# Fitting a nanobody to a lipocalin-like surface

How does a binder grip a surface where oily side chains lie among hydroxyls and carboxylates? Covering the oily ones is favorable, but each polar group stripped of water needs a new partner. That was the problem posed by the strands and loops of this site, on a lipocalin-like domain-containing protein from Flavobacteriaceae.

The target sequence: MKIKKLLPFIFGLIFTTISCSSDDVDLNPNYPSEFINTWLESYEESYGIYRPSDYKIFPESIYRQSYTFMINNECEYLVLSPVDAHYIEKGYWEYIEKDNVINIYNPDKELFKKLKVTSIAAELLQIE

The starting nanobody: EVQLLESGGGLVQAGDSLRLSCAASGRISSAIIMGWFRQAPGKEREFVAAISNNGRRTYYADSVKGRFTISRDNAKNTVYLQMNSLKPEDTAIYYCAAVHVAYARNPFDPESYQYWGQGTQVTVSS

Folding the sequences together gives this model.
Amino acid sequence: MKIKKLLPFIFGLIFTTISCSSDDVDLNPNYPSEFINTWLESYEESYGIYRPSDYKIFPESIYRQSYTFMINNECEYLVLSPVDAHYIEKGYWEYIEKDNVINIYNPDKELFKKLKVTSIAAELLQIE
Amino acid sequence: EVQLLESGGGLVQAGDSLRLSCAASGRISSAIIMGWFRQAPGKEREFVAAISNNGRRTYYADSVKGRFTISRDNAKNTVYLQMNSLKPEDTAIYYCAAVHVAYARNPFDPESYQYWGQGTQVTVSS
């Protein structure tokens, strides 16, 4: 999918360039490879601190958030509900480097959540 | 929605080796802990081994350490139990179990596991 450039006059489409040609999704992964992991919220350390799922045996909890980010822009995320059963949803993710934000999309490609990333390392993902 | 199918059980002599396999199918998450449990007649189901979703952490019951090795092949959604130096007391039905890491509490505890196979018999004669 691509029509990004104005061919200069051959096609007579020069009209001004009131064009919102947003037909490209840049799939070039400009994210630290450390994001590719399964992350559990280690809120006993502090809320917003995530560790790899095999970091430790986590204490029992019914509200422990989980995110898995994969190299093909697929993800899995736990949907936590105070009133309904929790469930694992499969969706999509992207990293917006200039804002340090992870966007998570549901299966219908609607925005589900934005995660503001304040730190990323081999065994740490910190979300505001 | 996740089904587990064990294979590789049988009758062997003490000192022999066996390799069990457990193939997962259905709606499989990438974030599954898998393990092996066993149950001898008249006994409660007991932990044997478990492996983290990425294979980097393994856990063993003391009675099998040094003899059994758990491994996984995530491309095949399959976990293995290599059982060496088998003893008559290893005789049991061996069950494969799985759980998503978000629900996992204790890899040693059968109540932490959501999905179970039907089991495969291992019999070790003297």

Every structure and binding outcome here was computed, and none was measured at the bench. Numbering is sequential along each chain, not by an antibody scheme.

At the outset, the binder's CDR1 met target E76 and K90, CDR2 met the loop around target D54, and CDR3 reached target L40, L78, I88 and E60. Each variant was compared with the template, the best design so far, and only an improvement was carried forward.

## 1. Y103F

The replacement Y103F in CDR3 left predicted binding about the same. Tyrosine had rested on target L78 and hydrogen-bonded to the H86 backbone, whereas phenylalanine lay against L78, H86 and I88. The hydroxyl appeared dispensable.

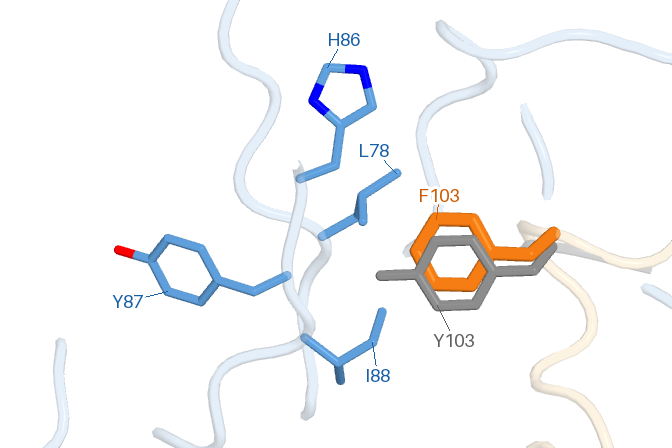
Y103F, with the old side chain in gray, the new one in orange, and target L78, H86, Y87 and I88 in blue. Dashes in these pictures mark polar contacts in a single prediction; the text counts only contacts that most of the models share.

## 2. N54K

With N54K in CDR2, predicted affinity fell. We might have expected lysine to pair with target D54, the asparagine's hydrogen-bond partner, but it bonded to target N37 instead. Perhaps it was too long. A new bond from binder R57 to the target Y55 backbone did not compensate.

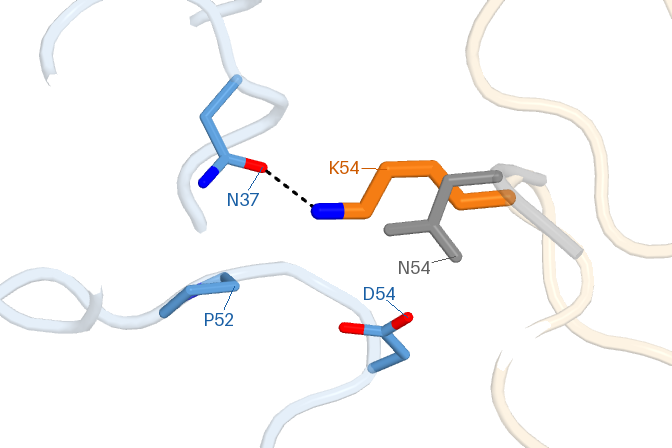
N54K beside target N37, P52 and D54.

## 3. N54G and Y59T

Combining N54G and Y59T in CDR2 gave a predicted loss. Glycine only grazed target D54, although binder R56 settled against it. Binder positions 59 and 107 let go of target I57, and binder N53 lost its bond to target T38. Either replacement could have been responsible.

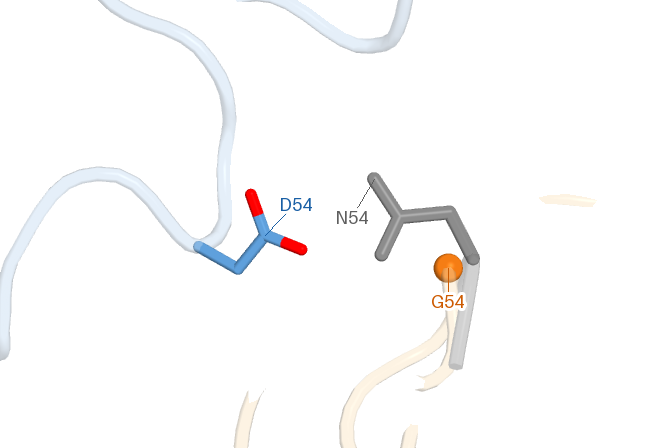
N54G beside target D54.

## 4. I28L and V101L

The variant with I28L in CDR1 and V101L in CDR3 ranked far worse. Previously, the binder's I28 backbone had bonded to target K90, and its V101 had nestled against target L40 and S53. Now the nanobody could not be placed reliably, leaving no contacts to explain the result.

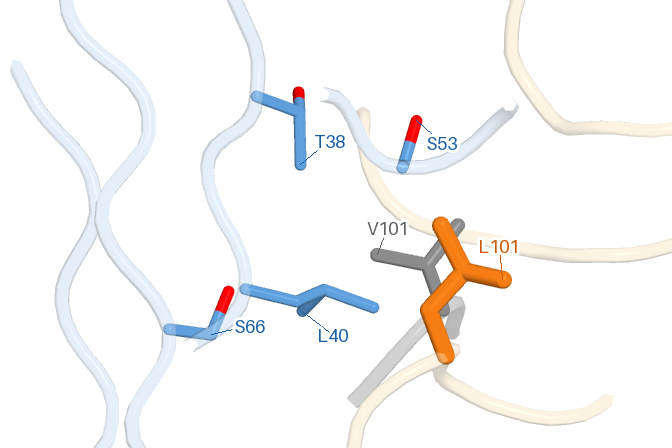
V101L among target T38, L40, S53 and S66.

## 5. R105K

R105K in CDR3 made little difference to predicted affinity. Like arginine, lysine lay against target E60 and formed a salt bridge, so the two cations seemed interchangeable here.

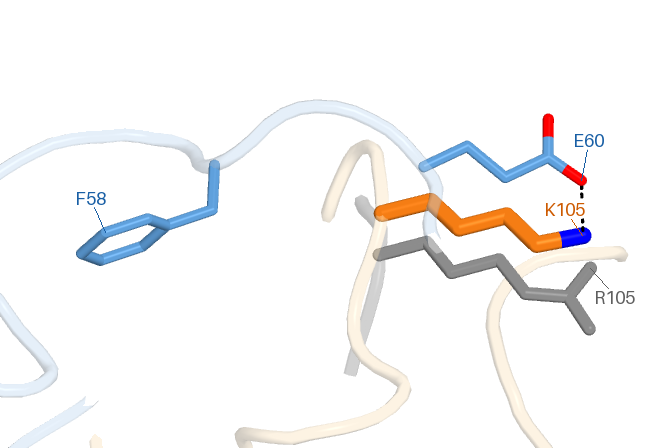
R105K near target F58 and E60.

## 6. S52D and R57P

Together, S52D and R57P in CDR2 were predicted to diminish binding greatly. Binder S52 had skimmed target D54, while binder R57 had leaned on it and bonded to its backbone. No trustworthy arrangement emerged for the variant. Charge repulsion or proline's inability to donate a hydrogen bond could plausibly have contributed.

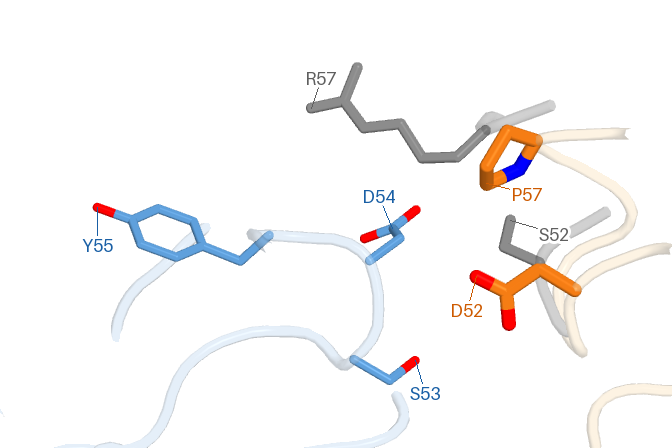
R57P and S52D with target S53, D54 and Y55.

## 7. S30P

S30P in CDR1 was predicted to boost binding, and this variant became the template. Serine's backbone bond to target E76 gave way to proline packing against target M70, and binder H100 took over as a partner for E76. Hydrogen bonds from binder I28, N53 and Y103 to target K90, T38 and H86, respectively, disappeared. The new contacts, perhaps helped by a stiffer loop, apparently outweighed them.

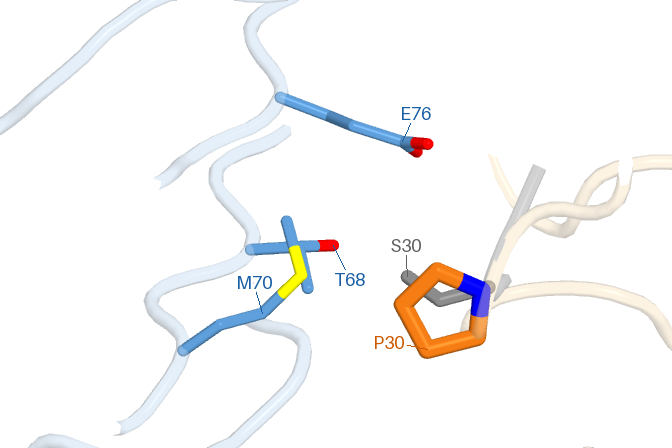
S30P beside target T68, M70 and E76.

## 8. H100K and V101A

H100K with V101A in CDR3 brought a large predicted loss. Lysine kept histidine's contact with target I88 but not its bond to target E76. Alanine touched target T38, whereas valine had touched S53. Binder A31 also left T38, while binder S52 gained a bond to target D54. The missing E76 bond and the smaller side chain were both suspects.

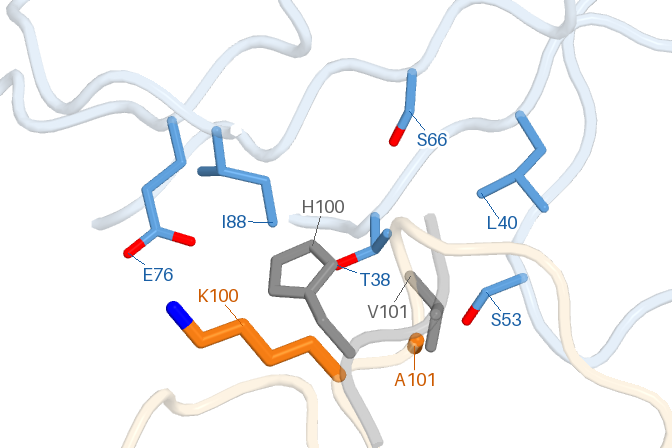
V101A and H100K with target T38, L40, S53, S66, E76 and I88.

## 9. Y103D

Predicted affinity fell sharply with Y103D in CDR3. In this template, tyrosine had covered target I88 and bonded to its backbone; aspartate offered a hydrogen bond to target H86 instead. A small, charged group was probably a poor substitute for a ring on this largely hydrophobic patch.

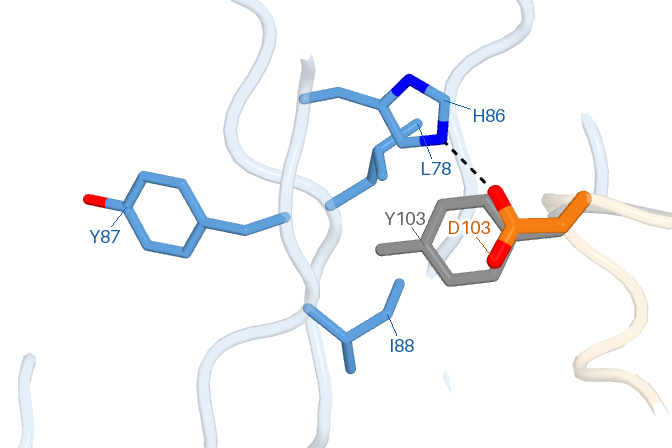
Y103D among target L78, H86, Y87 and I88.

## 10. Y103F

Y103F, now in the presence of binder P30, ranked level with the template and was not kept. The ring gave up the bond to the target I88 backbone but contacted L78, H86, Y87 and I88. Again, aromatic packing seemed to matter more than the hydroxyl.

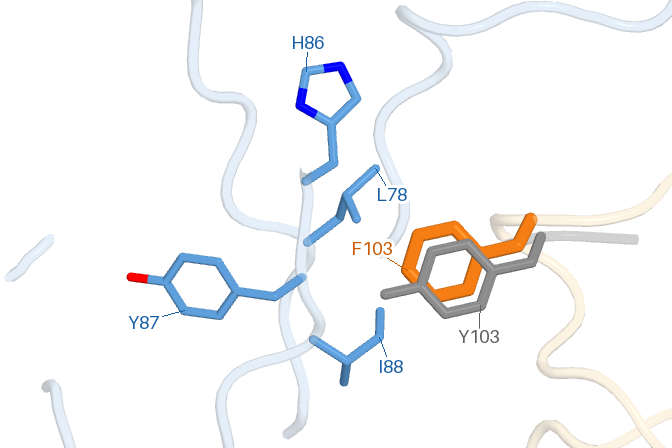
Y103F with target L78, H86, Y87 and I88.

## 11. A102P

The CDR3 variant A102P was predicted to bind far worse. Alanine had only brushed target S66 and I88, while proline pressed against these and L78, and binder V101 gained packing too. However, binder H100 lost its bond to target E76, and binder R27 approached the similarly charged target K90. Extra packing may have come at the expense of the surrounding polar fit.

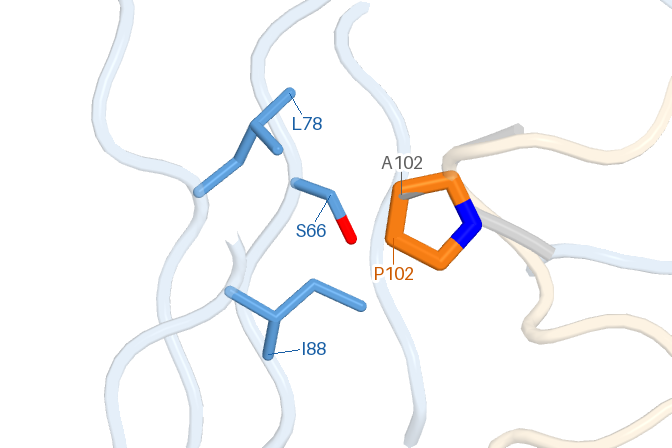
A102P beside target S66, L78 and I88.

## 12. Y103F and R105G

Pairing Y103F with R105G in CDR3 produced a predicted gain, and both joined S30P in the template. Phenylalanine lost the bond to the target I88 backbone and spread over L78, H86 and I88. Glycine surrendered the salt bridge to target E60, scarcely reaching it or I57. Meanwhile, binder I28 regained its bond to target K90, and binder V101 returned to target L40.

Why would this help? Y103F alone had been neutral, which pointed to glycine, by itself or together with phenylalanine. Its flexibility may have let the loop settle better.

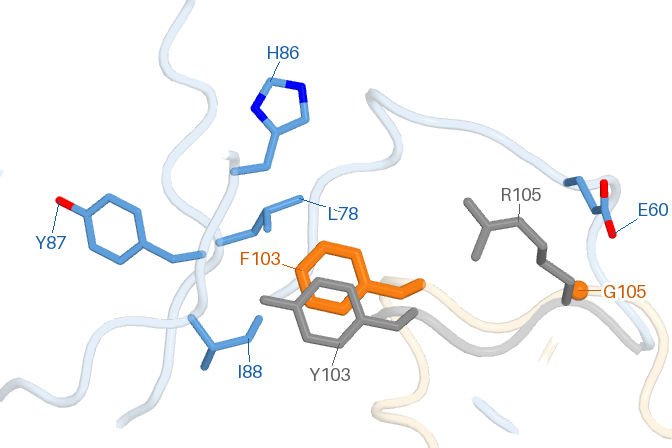
Y103F and R105G with target E60, L78, H86, Y87 and I88.

## 13. I32L and A104L

Predicted binding held steady with I32L in CDR1 and A104L in CDR3. Neither position engaged the target consistently, before or after. Binder I28 and V101 lost their contacts with target K90 and L40 at no evident cost, so those contacts alone probably did not explain the preceding gain.

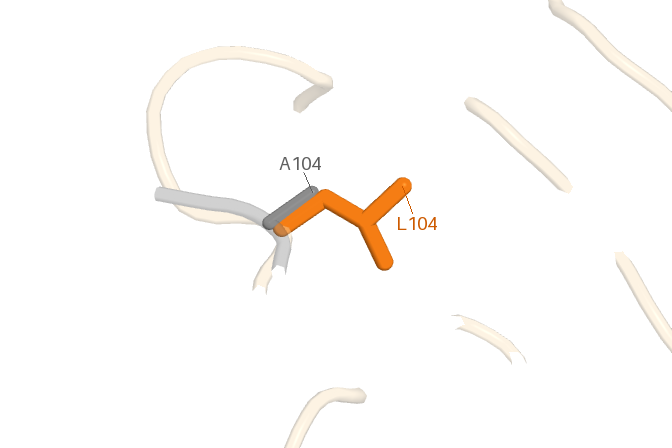
A104L, with no target residue close enough to draw.

## 14. D109S

D109S in CDR3 ranked about even with the template. Neither side chain made lasting contact with the target, which probably explained why removing the charge mattered so little.

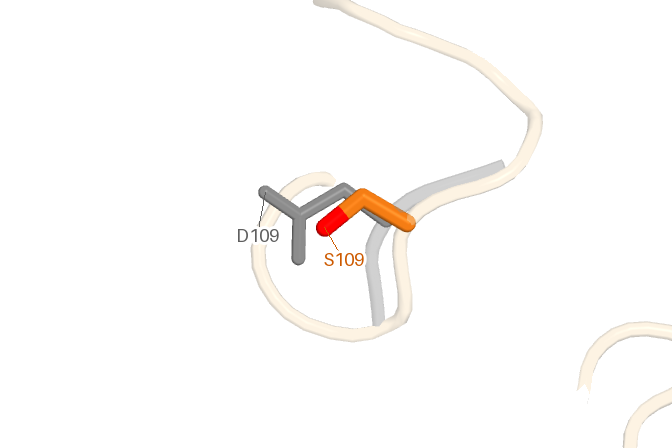
D109S, with no target residue within drawing distance.

## 15. A31H and F103S

A31H in CDR1 and F103S in CDR3 led to a steep predicted loss. Alanine had sat against target T38 and phenylalanine against target L78, H86 and I88, but the variant's placement was too uncertain to interpret. Histidine may have crowded the interface, serine may have left the hydrophobic patch bare, or both.

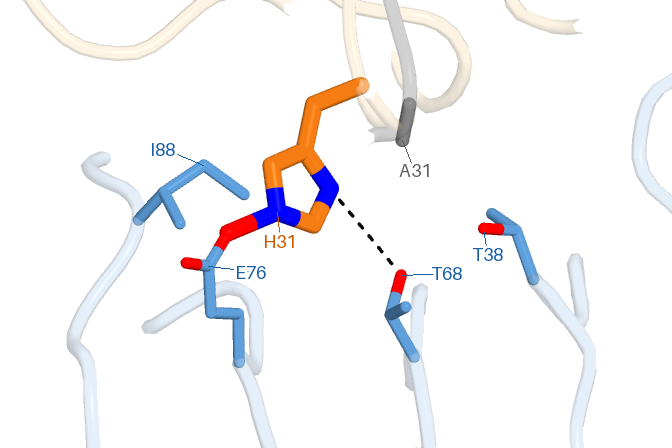
A31H among target T38, T68, E76 and I88.

## 16. N53D and A104L

With N53D in CDR2 and A104L in CDR3, predicted affinity hardly moved. Aspartate preserved the hydrogen bond to target S53, and leucine, like alanine, found no stable partner. Binder I28 lost its bond to target K90, and binder R57 and V101 lost packing against target D54 and L40, apparently without harm.

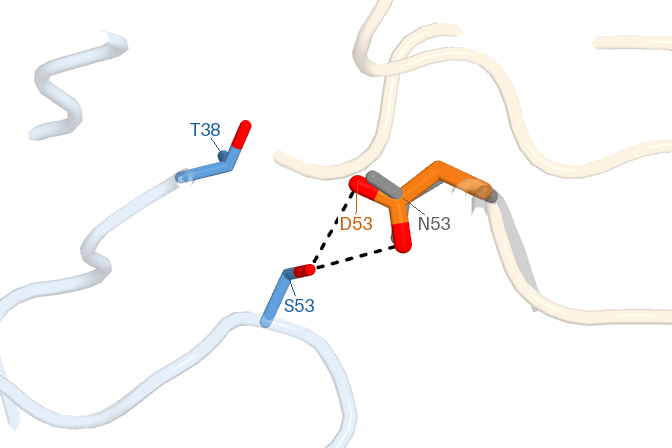
N53D beside target T38 and S53.

## 17. R57D

R57D in CDR2 was predicted to diminish binding severely. Arginine had lain along target D54 and bonded to its backbone. Aspartate lost those interactions and set one negative charge near another, which likely added repulsion.

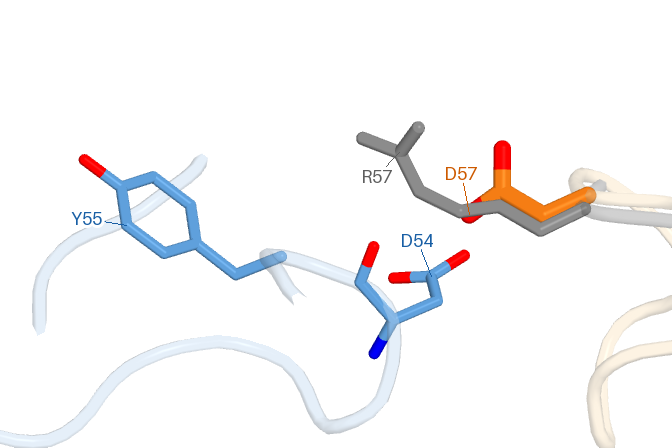
R57D near target D54 and Y55.

## 18. I33Y

The CDR1 replacement I33Y ranked much worse. Isoleucine had made no regular target contact, and tyrosine only skirted target S53, K56 and I57, yet the nanobody shifted. Binder I28, A31 and V101 parted from target K90, T38 and S53, respectively, while binder I32 met S53 and V101 met target I88. The bulkier ring may have forced a poorer seating.

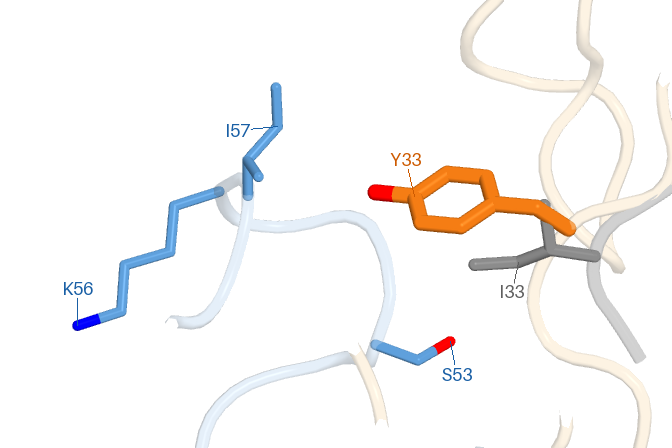
I33Y with target S53, K56 and I57, the old binder laid onto the new pose.

## What this target wanted

The best design overall came from variant 12 and carried S30P, Y103F and R105G. It ranked far better than the start, with moderate confidence in its predicted interface.

Its sequence: EVQLLESGGGLVQAGDSLRLSCAASGRISPAIIMGWFRQAPGKEREFVAAISNNGRRTYYADSVKGRFTISRDNAKNTVYLQMNSLKPEDTAIYYCAAVHVAFAGNPFDPESYQYWGQGTQVTVSS

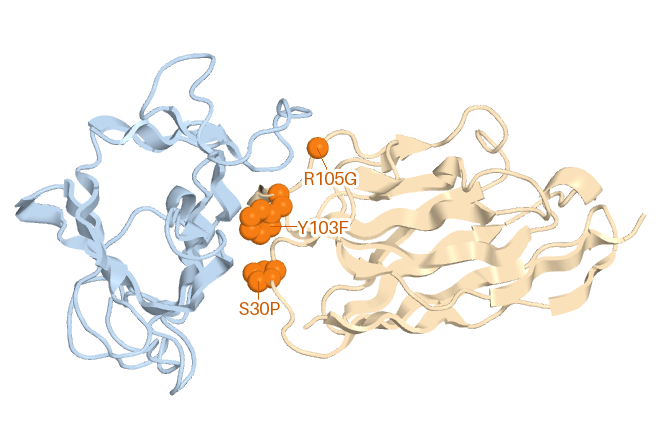
The whole final complex, with the target in pale blue, the binder in pale orange, and side chains changed from the start as orange spheres.

On the strands, the predictions favored an aromatic ring at binder 103, over target L78, H86 and I88. The best design also kept binder S29 and H100 as hydrogen-bond partners for target E76, and compact, nonpolar binder A31 and V101 against target T38 and L40, although none of these was tested alone. Binder R27 paired with target E89.

In the loops, the predictions favored donors and positive charge around target D54, supplied by binder N54, R56 and R57, while binder Y59 and P107 covered target I57. They also preferred proline at binder 30 and, alongside F103, glycine at 105, even at the price of a salt bridge.

On the binder, they argued against aspartate at 57 or 103, lysine at 54, proline at 102 and a bulky ring at 33.